Engineer: The target is the plasmid maintenance system killer protein: MIASFGDKATRDVFDGTDSKEARSIPKELWRVAHRKLDMLDAARDLMDLRAPPSNHLEKLKGDSAGFWSIRVNEQYRVIFRFANGNADEVRIVDYH

The starting binder is an antibody Fv: VH: QVQLQESGPGLVKPSQTLSLTCSFSGFSIDEEYQLNGWIRQPSGKGLEWLAYIDSDDQKTYNPSLKSRLTISKDTSKNQVSLKITSVTAADTAVYFCAREDPTGIAYWGQGTLVTVSS VL: DIQMTQSTSSLSASVGDRVTITCRASQRVGFWLAWYQQKPGKAVKLLIYYASSLKSGVPSRFSGSGSGTDYTLTISSLQQEDFATYFCQQSFTFPPTFGQGTKLEIK

Backbone model:
């Protein structure tokens, strides 16, 4: 379950609020990002996110240590902390 | 040019299995971030989403029908198929093949009528 | 499941009229709402996505509005080819659900 968002842009895409912050994420990605966020909200444990394989579930390192990621597309990811069935600090980020 | 074409039996007897196939042209059913599947419309009623399958073979089903539905794909033929087991008169409908892209359900077939005779 | 309600099952209008079709969601769906056009014997056509975004190739006389539970599809100047049934659809939560449709009849 998503317990918190790391920024307003991600919350607004999830809730369907057409804000300036939501538009920082390309509109053509909003539907795919929403599907990934829905999947994250429904997840009971982290391993649920291994399916589908296109998620490319991975543990992040360096400055993002403590976060996991799943892919939206080749450029964008959803990053989050995950513990006890909850996802925290959930953000859609540009990883290139 | 993207085209979706349904193929189905027309008439199915109660308790039998209904099988449908959709042929896709103009793109691959294995294109990432796309969902391909089935929607039905009983006569004089609204549309009911049935199932999607994606490029990773991940399948989603309408929860009210999940125990009777099986979706599958054949990438070499660029086809998506649906089976509905134990059919009744309530399964009489026009069945649409559909593809969802990032904007919504942007591609639909013309639909094929399946009648379950009681 | 989110229930989508189109309270008007049919609507009559003349070519050139401004037409408004309404849709109500049983709970908030934000901009996760789409509009479709259905004609007999033809593939269903996506018109509007994200509540108000016009799908490429759809005439600019079509527009959508709404952001909470109440949504409208507007045709600013009705054309002969706009005779069809129109459906709303929510994509906020699984499973996706549709309104029962509004049949637009041209006098």
């Amino acid at each position: 379950m998503i317990a918190s968002f790391g920024d307003k842009a991600t919350r607004d895409v999830f809730d369907g609020t057409d804000s300036k912050e939501a538009r920082s994420i390309p509109k053509e990605l909003w539907r795919v990002a929403h599907r990934k966020l829905d999947m994250l909200d429904a997840a009971r444990d982290l391993m649920d996110l291994r399916a589908p394989p296109s998620n490319h579930l991975e543990k992040l390192k360096g400055d993002s240590a403590g976060f996991w990621s799943i892919r939206v597309n080749e450029q964008y990811r959803v990053i989050f902390r995950f513990a006890n069935g909850n996802a925290d600090e959930v953000r859609i980020v540009d990883y290139h | 040019q993207v085209q979706l074409q349904e193929s189905g039996p027309g008439l199915v007897k109660p308790s039998q299995t209904l099988s449908l196939t959709c042929s896709f042209s103009g793109f691959s059913i294995d294109e990432e971030y796309q969902l391909n599947g089935w929607i039905r419309q009983p006569s004089g009623k609204g549309l009911e989403w049935l199932a999607y399958i994606d490029s990773d073979d991940q399948k989603t089903y309408n929860p009210s029908l999940k125990s009777r539905l099986t979706i599958s794909k054949d990438t070499s033929k660029n086809q998506v198929s649906l089976k509905i087991t134990s059919v009744t008169a309530a399964d009489t409908a026009v069945y649409f093949c559909a593809r969802e892209d990032p904007t919504g359900i942007a591609y639909w077939g013309q639909g094929t009528l399946v009648t379950v005779s009681s | 499941d989110i229930q989508m309600t189109q309270s008007t099952s049919s609507l009559s209008a003349s070519v050139g009229d401004r037409v408004t079709i309404t849709c109500r969601a049983s709970q908030r769906v934000g901009f996760w709402l789409a509009w479709y056009q259905q004609k007999p014997g033809k593939a269903v056509k996506l018109l509007i996505y994200y509540a108000s975004s016009l799908k490429s190739g759809v005439p600019s006389r079509f527009s959508g509005s709404g952001s909470g539970t109440d949504y409208t599809l507007t045709i600013s100047s009705l054309q002969q080819e706009d005779f069809a049934t129109y459906f709303c659809q929510q994509s906020f939560t699984f499973p996706p659900t549709f309104g029962q449709g509004t049949k637009l009849e041209i006098k």

How does it sit?

Analyst: Every structure and outcome here is computed from predicted interfaces, not measured. Numbering is sequential along each chain; binder residues carry VH or VL, and unlabelled residues are the target's.

In CDR-L1, VL F31 lies along the G16 to D18 loop and against W30, while VL W32 meets V13, G16, W30, R31 and H34. VL Y50 covers K27 and W30. VH E100 forms salt bridges with the helical residues R31 and R35, and CDR-H2 reaches P52 to S54.

Engineer: What does VL S91E do in the first round?

Analyst: This CDR-L3 serine hydrogen-bonds to R31 through its backbone. With glutamate, predicted binding is about the same, so the start remains our reference, the best design so far. The glutamate forms a salt bridge with R31 as VH E100 loses its own, probably an even trade.

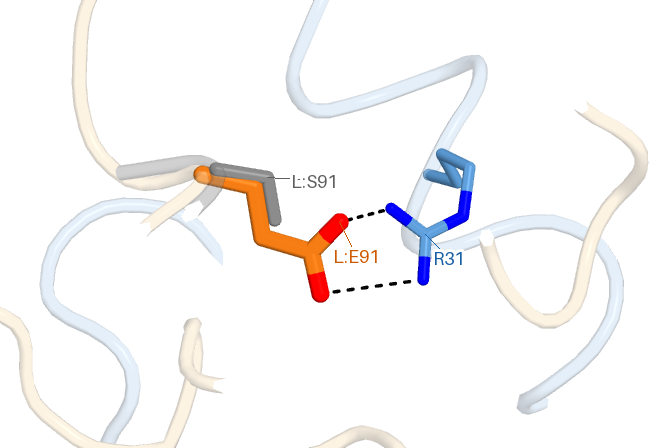
VL S91E beside R31, with the old side chain gray, the new one orange and the target's residues blue. Each close-up shows one of several predicted models, with close polar atoms joined by dashes; the discussion ignores those that don't recur across predictions.

Engineer: And VL G30A?

Analyst: This CDR-L1 glycine only grazes D15 and G16. The mutant is predicted to bind far more weakly, and cannot be placed reliably. The loop may need a backbone shape that favors glycine, or lack room for a methyl group.

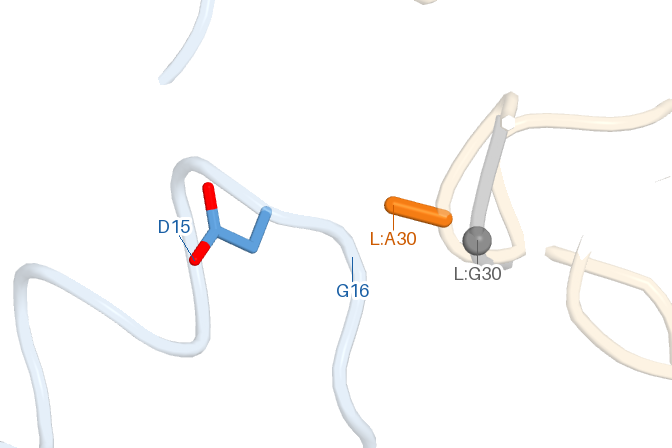
VL G30A near D15 and G16, with the variant laid onto the reference pose.

Engineer: What about VH L35Y?

Analyst: The leucine, in CDR-H1, rests against R35. Predicted affinity hardly moves. Tyrosine rests there too, and backbone hydrogen bonds shift nearby, so the larger ring seems to offer no net benefit.

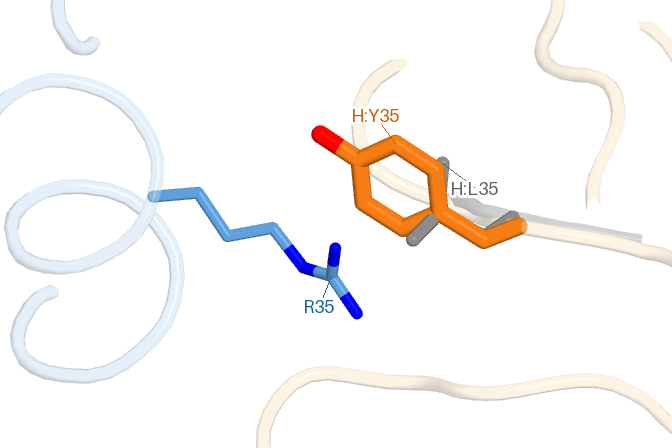
VH L35Y beside R35.

Engineer: How does VL P96Y fare?

Analyst: This CDR-L3 proline has no consistent contact with the target. Predicted binding is essentially unchanged. Contacts rearrange elsewhere, but tyrosine does not engage the target either, which may explain the tolerance.

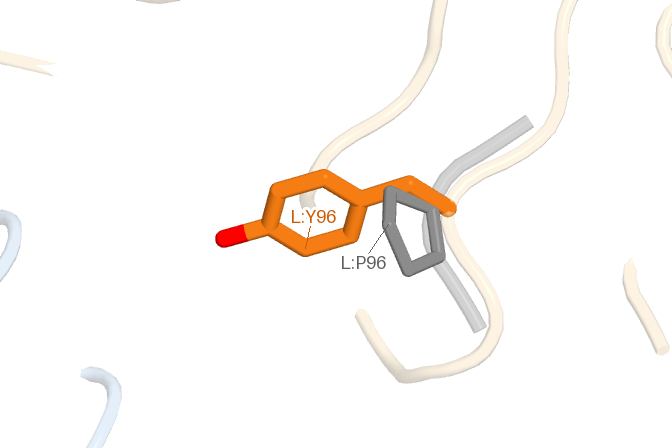
VL P96Y, with no target residue close enough to draw.

Engineer: What happens with VH Y33G?

Analyst: The CDR-H1 tyrosine lies against V32, V72 and N73, and its backbone bonds to R35. The mutant is predicted to bind more tightly and becomes the reference. Glycine keeps that backbone bond. Hydrogen bonds form from VH T103 to R31 and VL S53 to K27, while VH E100 loses its R31 bridge. Removing the ring may let neighboring loops settle better.

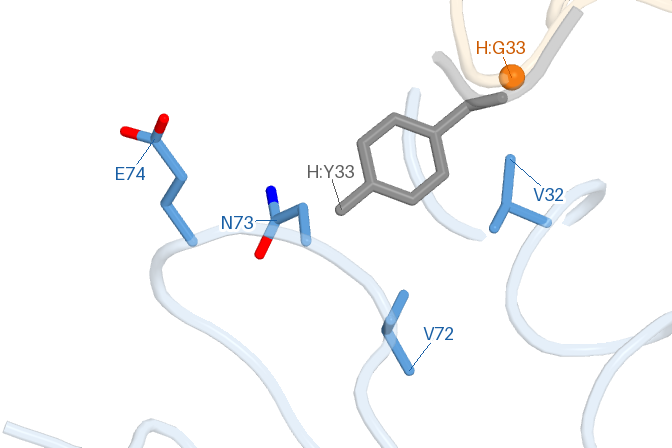
VH Y33G with V32, V72, N73 and E74.

Engineer: And VL F31L?

Analyst: The phenylalanine covers G16, T17, D18 and W30, with a backbone-to-backbone hydrogen bond to G16. Predicted affinity decreases sharply, and no dependable pose emerges. Leucine is also hydrophobic, but probably cannot replace the broad, flat ring.

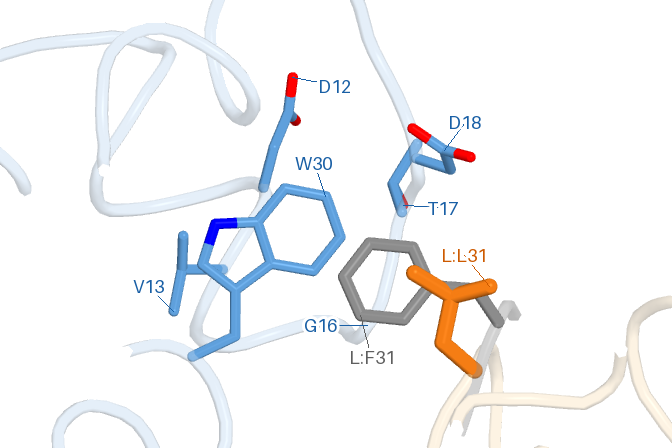
VL F31L beside the G16 to D18 loop and W30.

Engineer: What about VH L35G/T103P with VL F31W?

Analyst: VH L35 touches R35, VH T103 in CDR-H3 bonds to R31 through its backbone, and VL F31 covers the G16 loop. Predicted binding is much weaker. Glycine loses the R35 contact, and proline, which lacks a backbone NH, loses the hydrogen bond. Tryptophan keeps the loop contacts and adds V13 and A22. The losses may outweigh that, but no single mutation can be blamed.

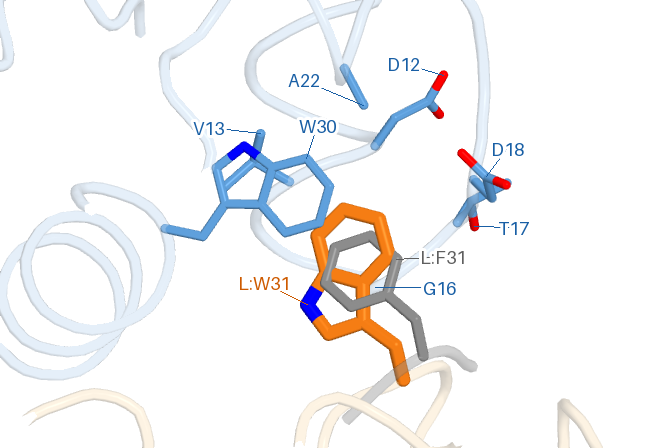
VL F31W among V13, G16, T17, D18, A22 and W30.

Engineer: What does VL F92K do?

Analyst: This CDR-L3 phenylalanine leans on D15, and its backbone bonds to H34. Predicted affinity increases, making this the new reference. Lysine keeps both contacts. A positive charge probably suits the acidic D15 better, although no salt bridge appears.

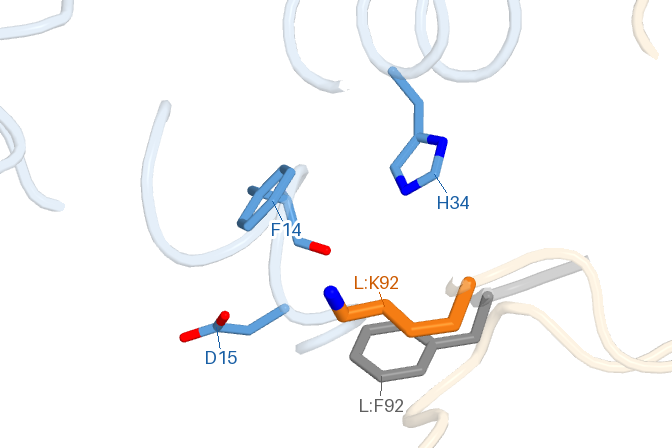
VL F92K with F14, D15 and H34.

Engineer: How about VH L35D with VL R28A/V29R?

Analyst: VH L35 touches R35. In CDR-L1, VL R28 hydrogen-bonds to T17 and the D15 backbone, and VL V29 brushes D15. The combination is predicted to destabilize the complex greatly. Alanine loses those bonds, and the new arginine scarcely reaches D15. Salt bridges appear, including VH D35 to R35, so the contacts explain the drop poorly. A disturbed CDR-L1 shape is one possibility.

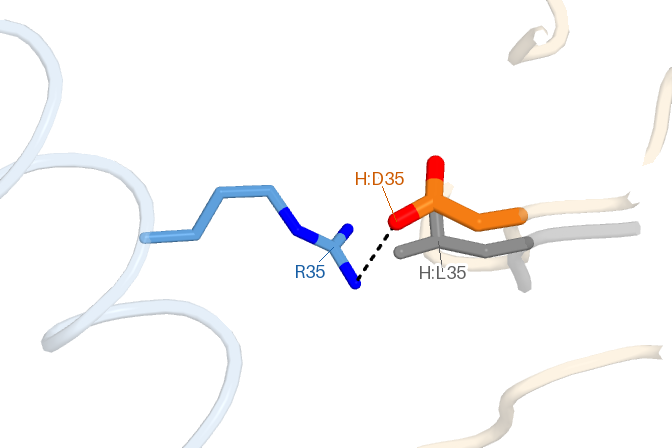
VH L35D beside R35.

Engineer: And VH D56S with VL G30I/F31Y?

Analyst: VH D56 touches P52 and hydrogen-bonds to S54, while both VL residues face the G16 loop. Predicted binding is far weaker, with no trustworthy placement. Losing the glycine is a plausible cause given VL G30A, though this round does not separate the mutations.

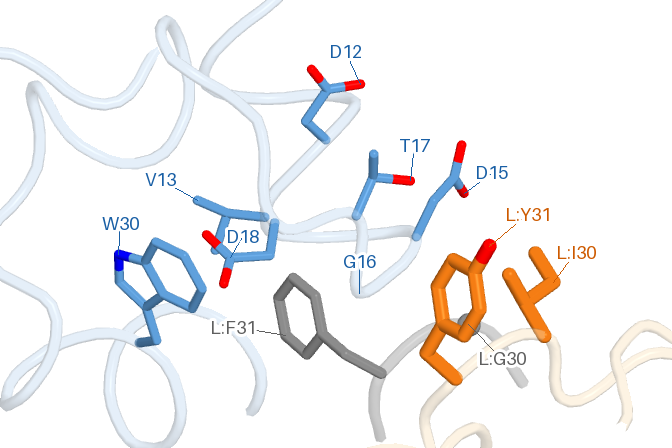
VL G30I/F31Y near D15, G16, T17, D18 and W30.

Engineer: What about VH G33H/P102H with VL L33F?

Analyst: VH G33 makes its backbone bond to R35. VH P102, in CDR-H3, touches E28 and bonds to R31 through its backbone, while VL L33 has no lasting target contact. The trio is predicted to stabilize the complex and becomes the reference. VH H33 keeps the R35 bond, meets V32 and N73, and hydrogen-bonds to the V72 backbone. Contacts at the other two positions are unchanged. A compact polar ring may suit the V72 patch, but the credit belongs to the set.

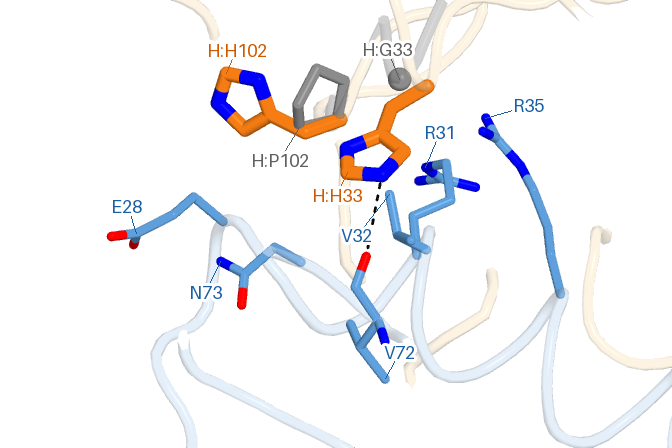
VH G33H/P102H with E28, R31, V32, R35, V72 and N73.

Engineer: What follows from VH H102S?

Analyst: The histidine touches E28 and makes the backbone bond to R31. Predicted affinity holds level, and the reference stays. Serine preserves both contacts, suggesting they do not require a ring.

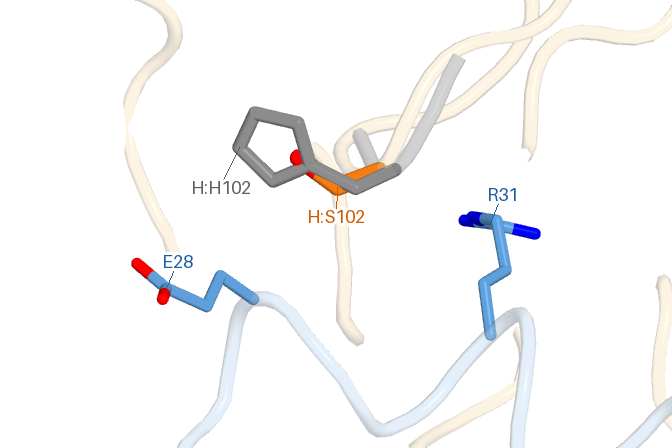
VH H102S beside E28 and R31.

Engineer: And VL K92F?

Analyst: The lysine sits against D15, its backbone bonded to H34. Restoring phenylalanine makes predicted binding weaker, so lysine stays. The contacts are the same, which again suggests that charge near D15 matters.

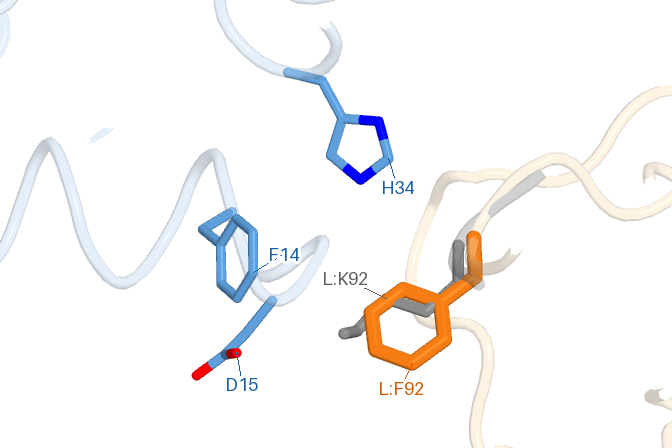
VL K92F with F14, D15 and H34.

Engineer: How does VL R28S fare?

Analyst: The arginine bonds to T17 and the D15 backbone. Predicted binding is comparable, leaving the reference in place. Serine loses those bonds, so they probably contribute little, perhaps because water can replace them.

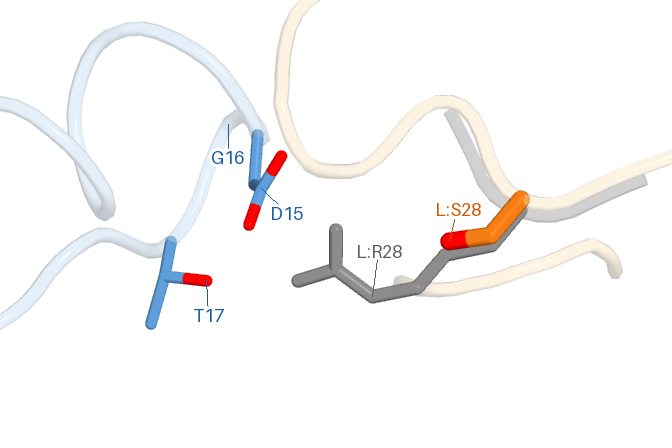
VL R28S near D15, G16 and T17.

Engineer: What does VL S91E do on this reference?

Analyst: The serine hydrogen-bonds to R31. Once more, predicted affinity is about the same, and the mutation is not kept. Glutamate makes a salt bridge with R31, while VL Y50 loses its packing against K27. The cost of stripping water from the charges may offset the bridge.

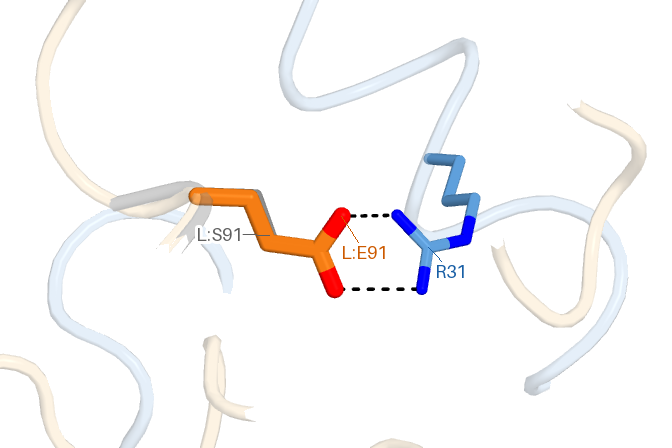
VL S91E beside R31.

Engineer: What about VH H33A/L35R/Q58L?

Analyst: The histidine contacts V32, R35, V72 and N73, the leucine R35, and the CDR-H2 glutamine P52. The variant is predicted to bind about as tightly, so the reference stands. Alanine retains only the backbone bond to R35, arginine lies against R35 despite their like charges, and the new leucine touches P52. This region seems tolerant, though opposing effects could cancel.

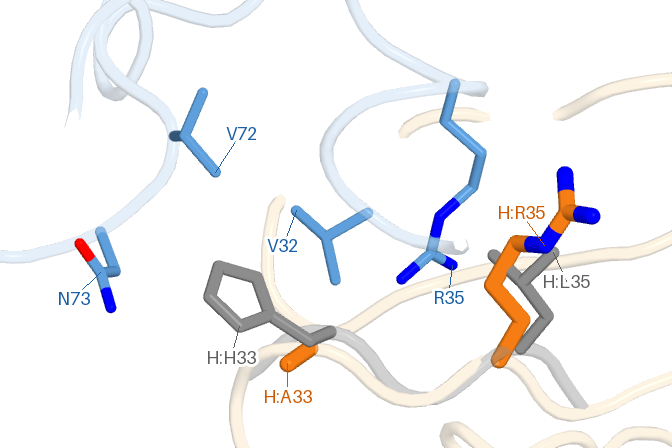
VH H33A/L35R with V32, R35, V72 and N73.

Engineer: And VL F31M?

Analyst: The phenylalanine spans G16 to D18 and W30. Predicted affinity decreases. Methionine keeps the G16 backbone bond and most of the packing, but loses T17, and VL W32 loses its bond to the F14 backbone. A flexible chain seems to be only a partial substitute for the ring.

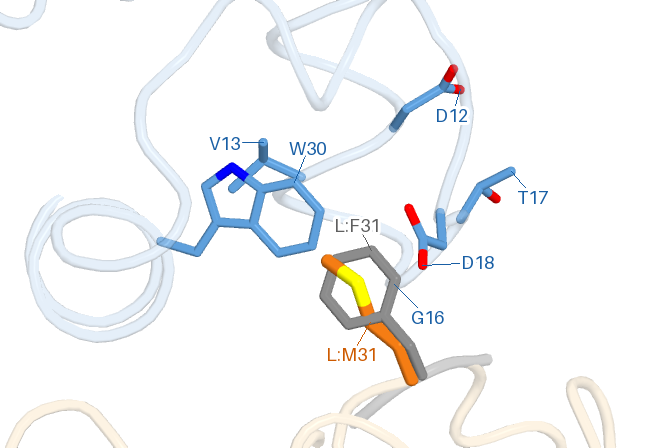
VL F31M beside G16, T17, D18 and W30.

Engineer: What happens with VH G104I and VL F31R/Y50D?

Analyst: VH G104 in CDR-H3 skims R31, and VL F31 covers the G16 loop and W30. VL Y50 in CDR-L2 lies on K27 and W30 and bonds to the K27 and R31 backbones. The variant is predicted to bind much more weakly, and its pose is uncertain. Replacing both rings with charges probably undermines the packing around W30, though the bulk of isoleucine may contribute.

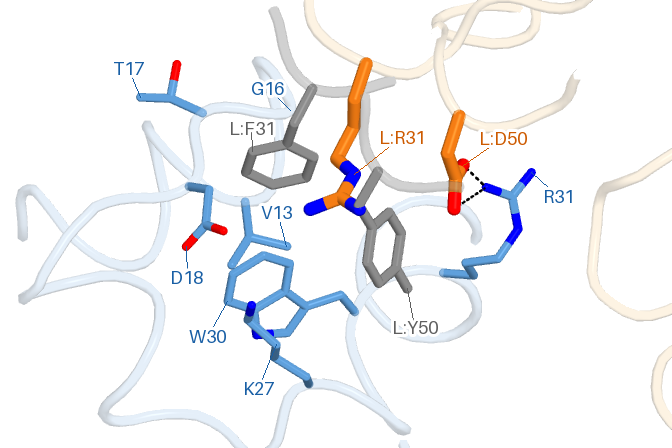
VL F31R/Y50D near the G16 loop, K27, W30 and R31.

Engineer: Which design ranks highest overall?

Analyst: The one carrying VH Y33H/P102H and VL L33F/F92K. Its predicted binding is far stronger than the start's, and its interface is modelled with confidence: VH: QVQLQESGPGLVKPSQTLSLTCSFSGFSIDEEHQLNGWIRQPSGKGLEWLAYIDSDDQKTYNPSLKSRLTISKDTSKNQVSLKITSVTAADTAVYFCAREDHTGIAYWGQGTLVTVSS VL: DIQMTQSTSSLSASVGDRVTITCRASQRVGFWFAWYQQKPGKAVKLLIYYASSLKSGVPSRFSGSGSGTDYTLTISSLQQEDFATYFCQQSKTFPPTFGQGTKLEIK

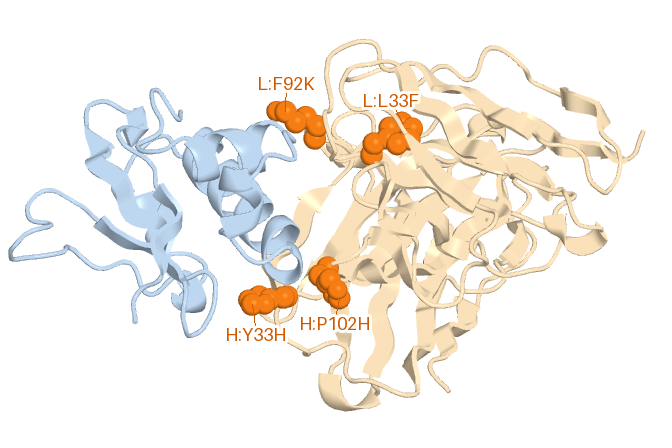
The final complex, with the target pale blue, the binder pale orange and side chains that differ from the start as orange spheres.

Engineer: What does this target want from a binder?

Analyst: The predictions favor an aromatic surface around W30 and the G16 loop, with phenylalanine at VL 31 beside glycine at VL 30. VL W32 and VL Y50 complete that surface, although neither is varied alone. Near D15, they prefer lysine to phenylalanine at VL 92, a result seen in both directions.

R31 and R35 are held by backbone hydrogen bonds from the VH loops, with the acidic VH E100 bridging to R35. At VH 33, glycine is favored over tyrosine, and histidine belongs to the best combination without being shown to be essential. VH 35, VH 102, VL 28, VL 91 and VL 96 each tolerate the single substitution tried.

The predictions argue against adding a side chain at VL 30 or replacing the VL 31 ring with an aliphatic chain. They also caution against chasing salt bridges: new ones to R31 or R35 come with no gain in predicted affinity.